# Shaping an antibody interface against the PARP1 WGR domain

Target, the WGR domain of chicken poly [ADP-ribose] polymerase 1 (PARP1): SAHVFEKGGKIFSATLGLVDIVKGTNSYYKLQLLEDDRESRYWVFRSWGRVGTVIGSNKLEQMPSKEDAVEHFLNLYEEKTGNSWHSKNFTKYPKKF

Starting antibody Fv: VH: EVQLVESGGGLVQPGRSLRLSCTASGFNLSLKVMDWVRQAPGKGLEWVAEIRFKVLNNHTEYAESVKGRFTISRDDSKSIVYLQMNSLRTEDTALYYCTRDRLYVDGGLPNYALDVWGKGTTVTVSS VL: DIQMTQSPSSVSASVGDRVTITCRASQSIDSALNWYQQKPGKAPKLLIYKASTLQSGVPSRFSGSGSGTDFTLTISSLQPEDFASYFCQQGYSKPLTFGGGTKVEME

Co-folded model of the target and the binder:
Amino acid sequence: SAHVFEKGGKIFSATLGLVDIVKGTNSYYKLQLLEDDRESRYWVFRSWGRVGTVIGSNKLEQMPSKEDAVEHFLNLYEEKTGNSWHSKNFTKYPKKF
Amino acid sequence: EVQLVESGGGLVQPGRSLRLSCTASGFNLSLKVMDWVRQAPGKGLEWVAEIRFKVLNNHTEYAESVKGRFTISRDDSKSIVYLQMNSLRTEDTALYYCTRDRLYVDGGLPNYALDVWGKGTTVTVSS
Amino acid sequence: DIQMTQSPSSVSASVGDRVTITCRASQSIDSALNWYQQKPGKAPKLLIYKASTLQSGVPSRFSGSGSGTDFTLTISSLQPEDFASYFCQQGYSKPLTFGGGTKVEME
Repeated sequence: SAHVFEKGGKIFSATLGLVDIVKGTNSYYKLQLLEDDRESRYWVFRSWGRVGTVIGSNKLEQMPSKEDAVEHFLNLYEEKTGNSWHSKNFTKYPKKF
Repeated sequence: EVQLVESGGGLVQPGRSLRLSCTASGFNLSLKVMDWVRQAPGKGLEWVAEIRFKVLNNHTEYAESVKGRFTISRDDSKSIVYLQMNSLRTEDTALYYCTRDRLYVDGGLPNYALDVWGKGTTVTVSS
Repeated sequence: DIQMTQSPSSVSASVGDRVTITCRASQSIDSALNWYQQKPGKAPKLLIYKASTLQSGVPSRFSGSGSGTDFTLTISSLQPEDFASYFCQQGYSKPLTFGGGTKVEME
């Protein structure tokens, strides 16, 4: 009953991976901004864990507005990657996705 | 490395206009909500205006005390935020700060905080 | 509009003292309370957000507590660089509003 939010040619969904060769781990982080199919309701969805295991969790946060949902999504993306969502050049940072 | 630098303050007579500029560096302005906050001499802080970013149609909001007289705008290509102040009054006299408005969320509960501040630019409205 | 009442308006204190500043909101703001430090002639600096979370680089002698309407900023052992003005700000809803400030000055 909800879909991934799209605006300005951008689909607000990211699936990120982080490989730590020293620890031997392969982590994932999925981030989506969701819009209700019929009403003005918005959620930010996160899912994370280790690839190929049962280790992980998720979080679904209903946001009080579209504007808050968009800003929360953008902040999470920057926190996890060190990059701005609309960055033309992606820079890989240590210990970040 | 993140920096906000305001300019355009000065002494003006009541009824006149002034435009403040805020130059941002060290971060991508185009995805950030930006605010103006002022501080009258010897007084506390008063939120003045905000502008959201392009994905949110650059939506603006104003304090009731300045609504209809002040206009906030942005030029993301130049990394500048503006505050156009028309019909200035003596009570508009203050040090004006450009600020970055950051949303923090816990369990869907928003908290707006001003995580980066410029040094401010002084506006004096006097006869 | 949510009004913020801050007390005291000033505190005379010595290095090493424990300093407590309080802030009250006119309605519940959950934990959406931020604290700023402003040194003379300088811009405010974000110190604490979400009532109790220290901004990066803020010394652990600073702490915040509270929820709902009543909030407290505590400096456990005042240092020379802590003489400044402190402001609370509710981040719950627009317009953003600030407390009147507390000046912490050398006795």

All structures and binding changes below were predicted by computation, not observed experimentally. Numbering runs sequentially along each chain. Binder residues are marked VH or VL, and unmarked residues belong to the target.

The site centred on a helix where acidic Glu67, Asp68, Glu71 and Glu78 lay among Val70, His72, Leu74 and Asn75. The starting CDR-H2 covered the nonpolar Val70 and Leu74, while CDR-H3 stretched from the helix past Met63 and Pro64 to the strand residue Glu61. CDR-H1 met Glu78 and a loop carrying Ser84 and His86.

## 1. VH N28T and VH V55L

In the starting design, our first baseline, VH Asn28 in CDR-H1 grazed Ser84, and VH Val55 in CDR-H2 made a backbone hydrogen bond to Lys7. Our model suggested that the two edits greatly enhanced recognition of the target, and the mutant became the baseline.

VH Thr28 hydrogen-bonded to Ser84 and VH Leu55 kept the Lys7 bond, although VH Leu31 left His86. The new bond or leucine's longer nonpolar reach may have helped, but neither edit was tested alone.

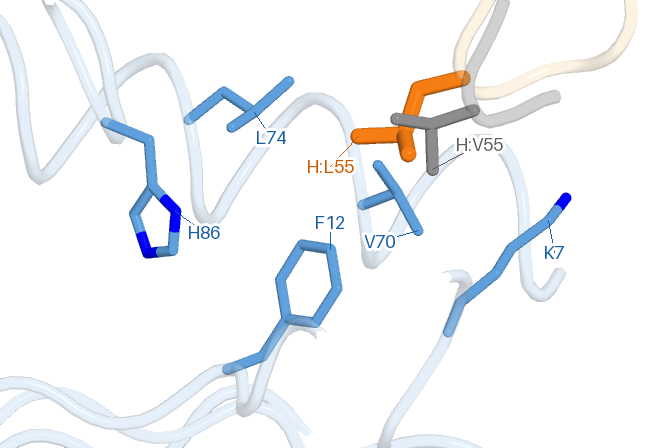
VH V55L with Lys7, Phe12, Val70, Leu74 and His86, showing the old side chain in gray, the new in orange and target residues in blue. The close-ups each come from a single predicted structure, whose polar contacts are dashed; the text follows the consensus of the predictions, so the two can differ.

## 2. VH D101R, VH G107R and VL K94R

In CDR-H3, VH Asp101 skimmed Glu71 and VH Gly107 made a backbone hydrogen bond to Glu61. VL Lys94 in CDR-L3 had no stable partner. The mutant was predicted to bind about as well as the baseline and was set aside.

VL Arg94 formed a salt bridge with Glu67, but backbone bonds to Glu61 and Glu71 disappeared, and VH Glu50 came near the like-charged Glu67. Gains and losses plausibly cancelled.

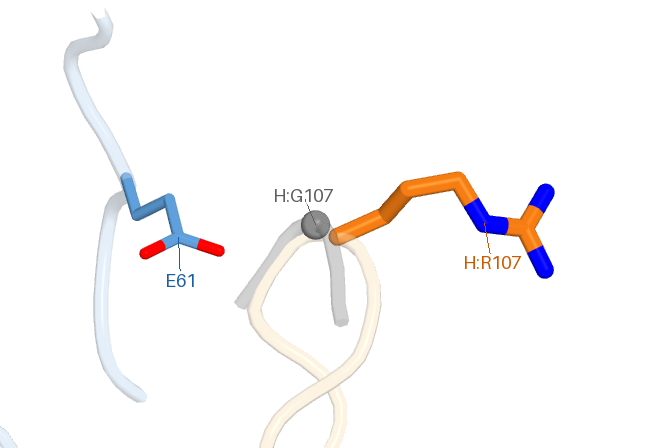
VH G107R with the target's Glu61.

## 3. VH L31D and VL P95A

VH Leu31 in CDR-H1 rested against Leu74, Ser84 and Trp85, whereas VL Pro95 in CDR-L3 made no lasting contact. The predicted outcome was a slight gain of affinity, and both edits entered the baseline.

VH Asp31 hydrogen-bonded to Ser84, which lost its bond to VH Thr28, and leaned on His86. VH Leu55 gained Val70 and VH Leu103 gained His72. Repulsion between the new carboxylate and nearby Glu78 may have limited the benefit.

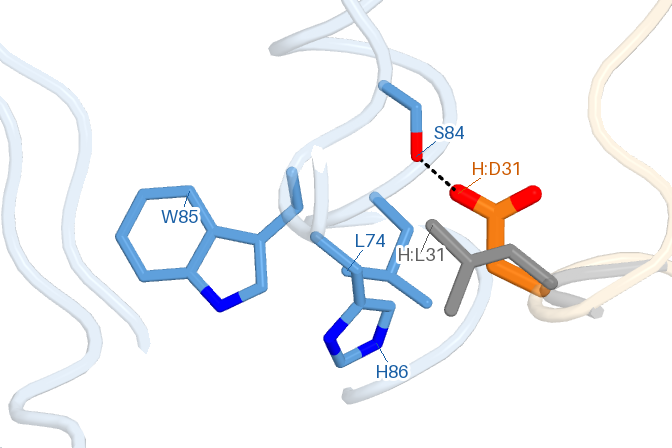
VH L31D with Leu74, Ser84, Trp85 and His86.

## 4. VL A32L and VL K94R

VL Ala32 in CDR-L1 had no regular target contact, while VL Lys94 now formed a salt bridge with Glu67. Our model suggested that the edits hardly affected recognition, so the baseline stayed.

VL Arg94 paired with Glu71, and VH Arg52 lost its own bridge there, apparently an exchange of one cation for another. VL Leu32 found no partner. CDR-H2 packed more extensively, but CDR-H3 gave up backbone bonds to Asn75 and Glu61.

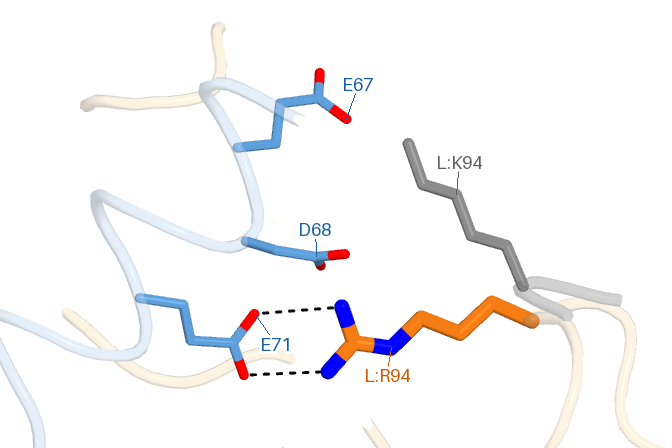
VL K94R with Glu67, Asp68 and Glu71.

## 5. VH T28D, VH R52Q and VH N57D

VH Thr28 lay against Ser84. In CDR-H2, VH Arg52 bridged Glu67 and Glu71, and VH Asn57 brushed Lys7. The mutant was computed to bind much like the baseline and was not kept.

Neutral VH Gln52 surrendered the salt bridges, while VH Asp57 made one with Lys7. VH Asp28 took over hydrogen bonding to Ser84 from VH Asp31. The new ion pair may have offset those removed.

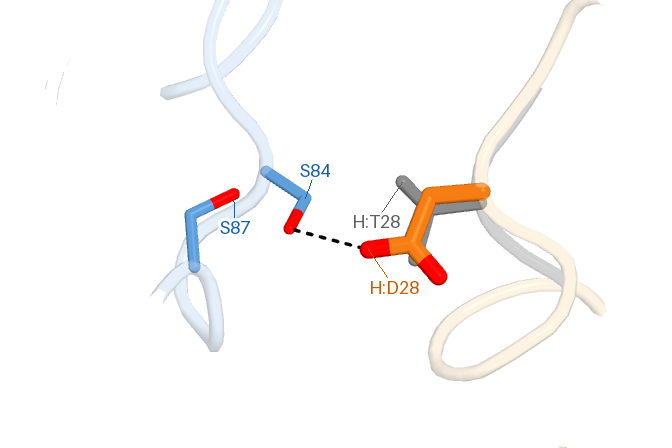
VH T28D with Ser84 and Ser87.

## 6. VH D31Y, VH G108Y and VH P110F

VH Asp31 engaged Ser84 and His86. In CDR-H3, VH Gly108 made a backbone hydrogen bond to Glu61, and VH Pro110 sat against Pro64. The prediction was a large loss of affinity, and the baseline stood.

The complex could not be modelled reliably, leaving no new contacts to interpret. Three aromatic rings may have crowded the interface, or replacing glycine and proline may have reshaped CDR-H3.

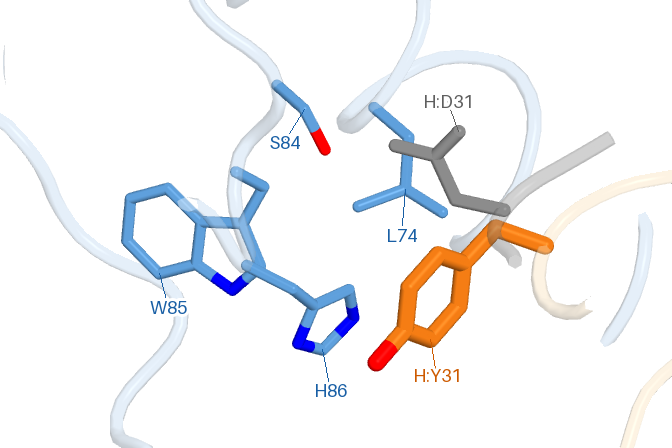
VH D31Y with Leu74, Ser84, Trp85 and His86.

## 7. VH R52E and VH V105P

VH Arg52 paired with Glu67 and Glu71, and VH Val105 in CDR-H3 nestled against Met63 and His72. Our model suggested that these edits severely hindered recognition, and they were dropped.

No trustworthy bound arrangement emerged. Unlike the earlier glutamine, glutamate would face two acids with a like charge. Proline also restricts the backbone and removes its amide hydrogen, so either edit could have been responsible.

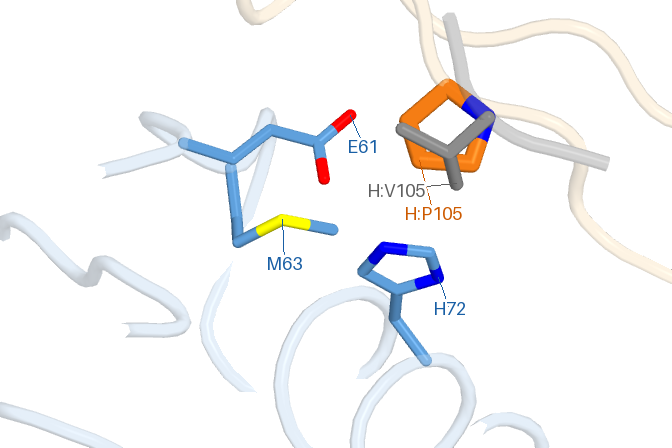
VH V105P with Glu61, Met63 and His72.

## 8. VL D30G and VL K94G

VL Asp30 in CDR-L1 made no persistent contact, and VL Lys94 bridged to Glu67. The mutant was predicted to bind worse, leaving the baseline unchanged.

Neither glycine engaged the target. Besides the salt bridge, the backbone bonds from VH Gly107 and VH Gly108 to Glu61 vanished. Lost charge attraction and looser light-chain loops were both plausible causes.

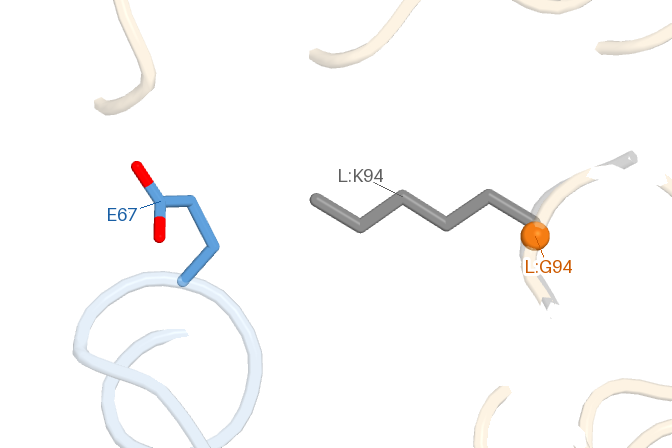
VL K94G with the target's Glu67.

## 9. VH S30D, VH N58G and VL K94R

Neither VH Ser30 in CDR-H1 nor VH Asn58 in CDR-H2 consistently touched the target, while VL Lys94 paired with Glu67. The predicted outcome was a gain of affinity, and all three edits joined the baseline.

VL Arg94 replaced VH Arg52 as the partner of Glu71, against which VH Phe53 now also packed. VH Asp30 only grazed His86, and VH Gly58 found no partner. Mutant 4 had shown the same rearrangement at Glu71 without benefit, so the contacts did not readily explain this result.

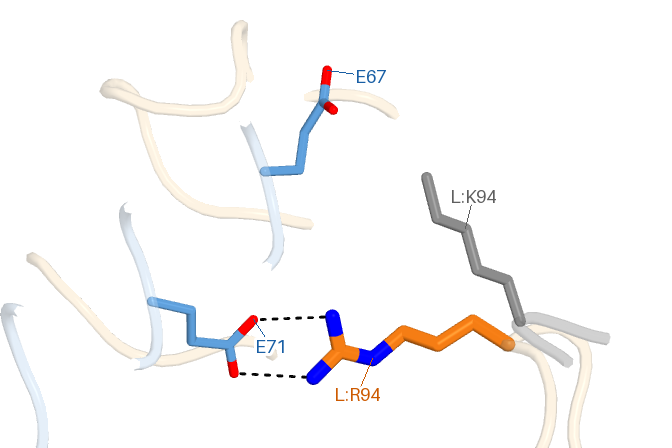
VL K94R with Glu67 and Glu71.

## 10. VH G58D and VH D106S

VH Gly58 had no stable partner, and VH Asp106 in CDR-H3 lightly touched Lys59 and Glu61. Our model suggested essentially unchanged recognition, and neither edit was retained.

VH Asp58 remained unengaged and VH Ser106 just reached Glu61. VH Arg52 regained a bridge to Glu67 amid small packing shifts. Both edited side chains seemed peripheral.

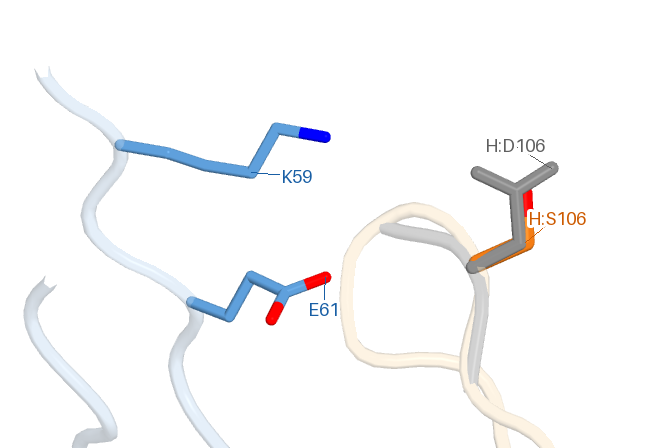
VH D106S with Lys59 and Glu61.

## 11. VH D115A and VL A32L

Neither VH Asp115, at the base of CDR-H3, nor VL Ala32 held a target contact. The mutant was computed to bind worse and was discarded.

The replacements made no contacts either. Elsewhere, gains at Glu67, Asp68 and Asn75 accompanied losses at Glu61 and Glu71, offering no clear explanation. Since VL A32L had been tolerated in mutant 4, one possibility was that VH Asp115 supported the loop's shape.

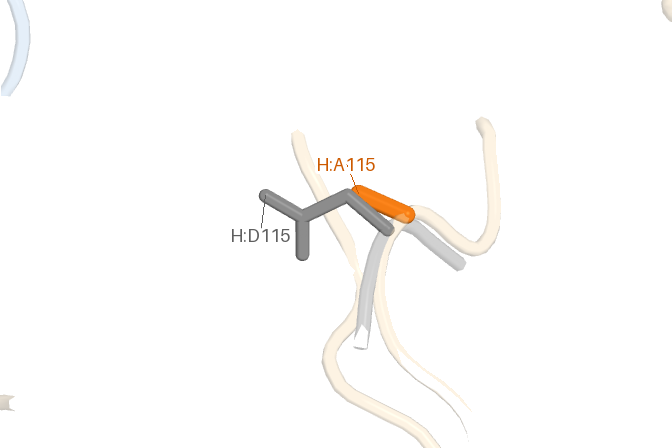
VH D115A, with no target residue near enough to draw.

## 12. VH F53L, VH G107R and VL D30S

VH Phe53 in CDR-H2 covered Glu71 and Leu74, VH Gly107 bonded to Glu61, and VL Asp30 had no partner. The prediction was little change in affinity, so the baseline remained.

The smaller VH Leu53 only skimmed the helix, and backbone bonds from VH positions 107 and 55 were lost. Closer contact between CDR-H1 and His86, and between VH Arg102 and Asn75, may have compensated.

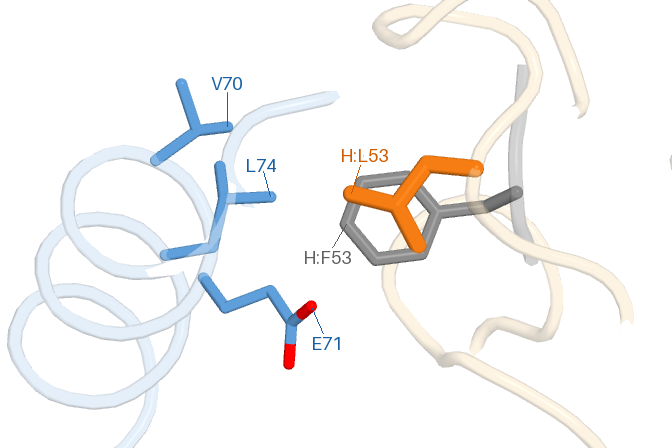
VH F53L with Val70, Glu71 and Leu74.

## 13. VH V105S and VL R94F

VH Val105 pressed against Met63 and His72, and VL Arg94 bridged to Glu71. Our model suggested that the edits strongly hindered recognition, and both were rejected.

VH Ser105 kept His72 and hydrogen-bonded to Glu61 but lost Met63, while VL Phe94 made no stable contact. The added hydrogen bond apparently could not repay the combined loss of nonpolar packing and a salt bridge.

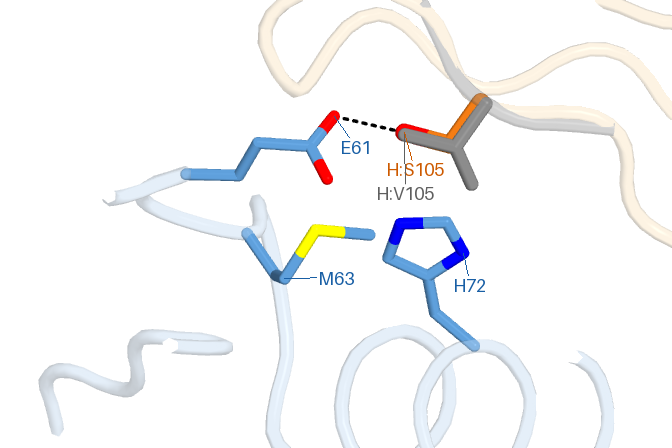
VH V105S with Glu61, Met63 and His72.

## 14. VH D101Y and VH L103K

VH Asp101 brushed Glu71. VH Leu103 lay across Asp68, Glu71 and His72, with a backbone hydrogen bond to Asn75. The mutant was predicted to bind far worse, and the baseline held.

Its placement on the target was too uncertain to assign contacts. Even beside acids, burying lysine means stripping water from a charge, which may have been costly here. The bulky tyrosine could also have disturbed CDR-H3.

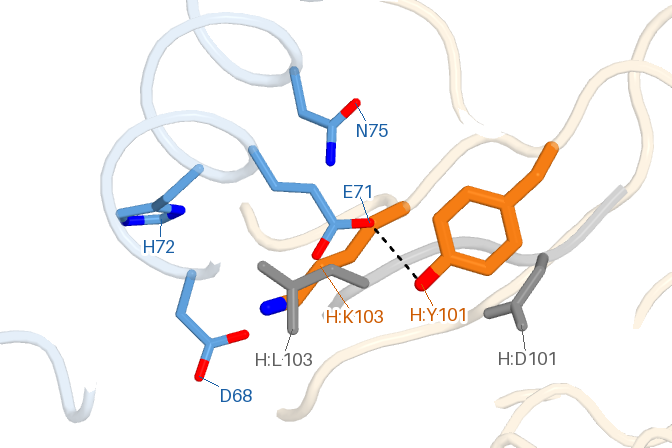
VH L103K and VH D101Y with Asp68, Glu71, His72 and Asn75.

## 15. VH D31R and VH L55I

VH Asp31 contacted Ser84 and His86, close to Glu78. VH Leu55 made its backbone bond to Lys7 and fitted among Lys7, Phe12, Val70 and His86. The predicted outcome was a large loss of affinity, and the edits were not kept.

No dependable complex was obtained. Arginine could in principle attract Glu78, but it may have been too long for this spot, and isoleucine's branching near the backbone may have spoiled the neighbouring fit.

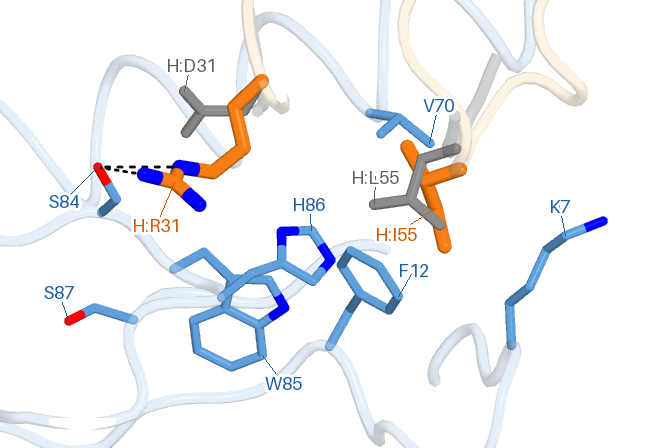
VH L55I and VH D31R with Lys7, Phe12, Val70 and Ser84 through Ser87.

## 16. VH L55I, VH D115A and VL D30S

VH Leu55 touched Lys7, Phe12, Val70 and His86, while VH Asp115 and VL Asp30 had no target partners. Our model suggested that the edits hindered recognition, so the baseline was retained.

VH Ile55 still met Lys7 and Phe12 but lost Val70, His86 and the backbone bond. VL Arg94 released Glu71, although VH Arg52 gained Glu67. Isoleucine seemed a poorer fit, but VH D115A, also present in mutant 11, could have contributed.

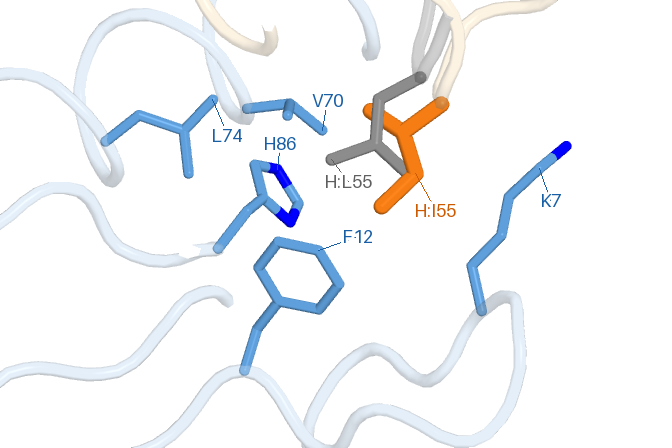
VH L55I with Lys7, Phe12, Val70, Leu74 and His86.

## The final design

The best design overall was mutant 9: VH: EVQLVESGGGLVQPGRSLRLSCTASGFTLDDKVMDWVRQAPGKGLEWVAEIRFKLLNGHTEYAESVKGRFTISRDDSKSIVYLQMNSLRTEDTALYYCTRDRLYVDGGLPNYALDVWGKGTTVTVSS VL: DIQMTQSPSSVSASVGDRVTITCRASQSIDSALNWYQQKPGKAPKLLIYKASTLQSGVPSRFSGSGSGTDFTLTISSLQPEDFASYFCQQGYSRALTFGGGTKVEME

It carried VH N28T, S30D, L31D, V55L and N58G, plus VL K94R and P95A. It was predicted to bind far better than the start, with moderate confidence in the modelled interface.

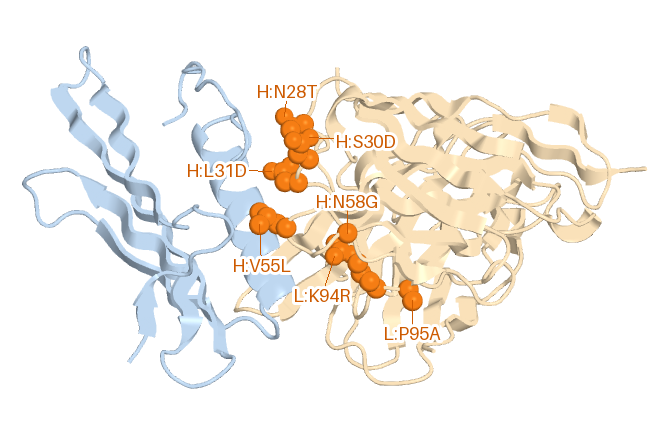
The final complex, with the target in pale blue, the binder in pale orange and side chains differing from the start as orange spheres.

## What this target wants from a binder

The predictions favored nonpolar packing along the acidic helix, supported by selected positive charges. VH Phe53, VH Leu56 and VH Leu103 covered the helix, VH Leu55 fitted between Phe12 and Val70, and VH Val105 and VH Pro110 met Met63 and Pro64. VH Lys32 paired with Glu78, and lysine or arginine at VL 94 could reach Glu67 or Glu71. Small polar residues at VH 28 and 31 suited Ser84. VH Tyr112 hydrogen-bonded to Asp68, and the glycines at VH 107 and 108 to Glu61, though the former appeared replaceable.

Because edits always came in groups, the warnings remain inferences. The predictions disfavored mutants with tyrosine or arginine at VH 31, glutamate at VH 52, isoleucine at VH 55, tyrosine at VH 101 alongside lysine at VH 103, serine or proline at VH 105, aromatics at VH 108 and 110, alanine at VH 115, or an uncharged VL 94. Simply adding arginines brought no predicted gain, however acidic the site.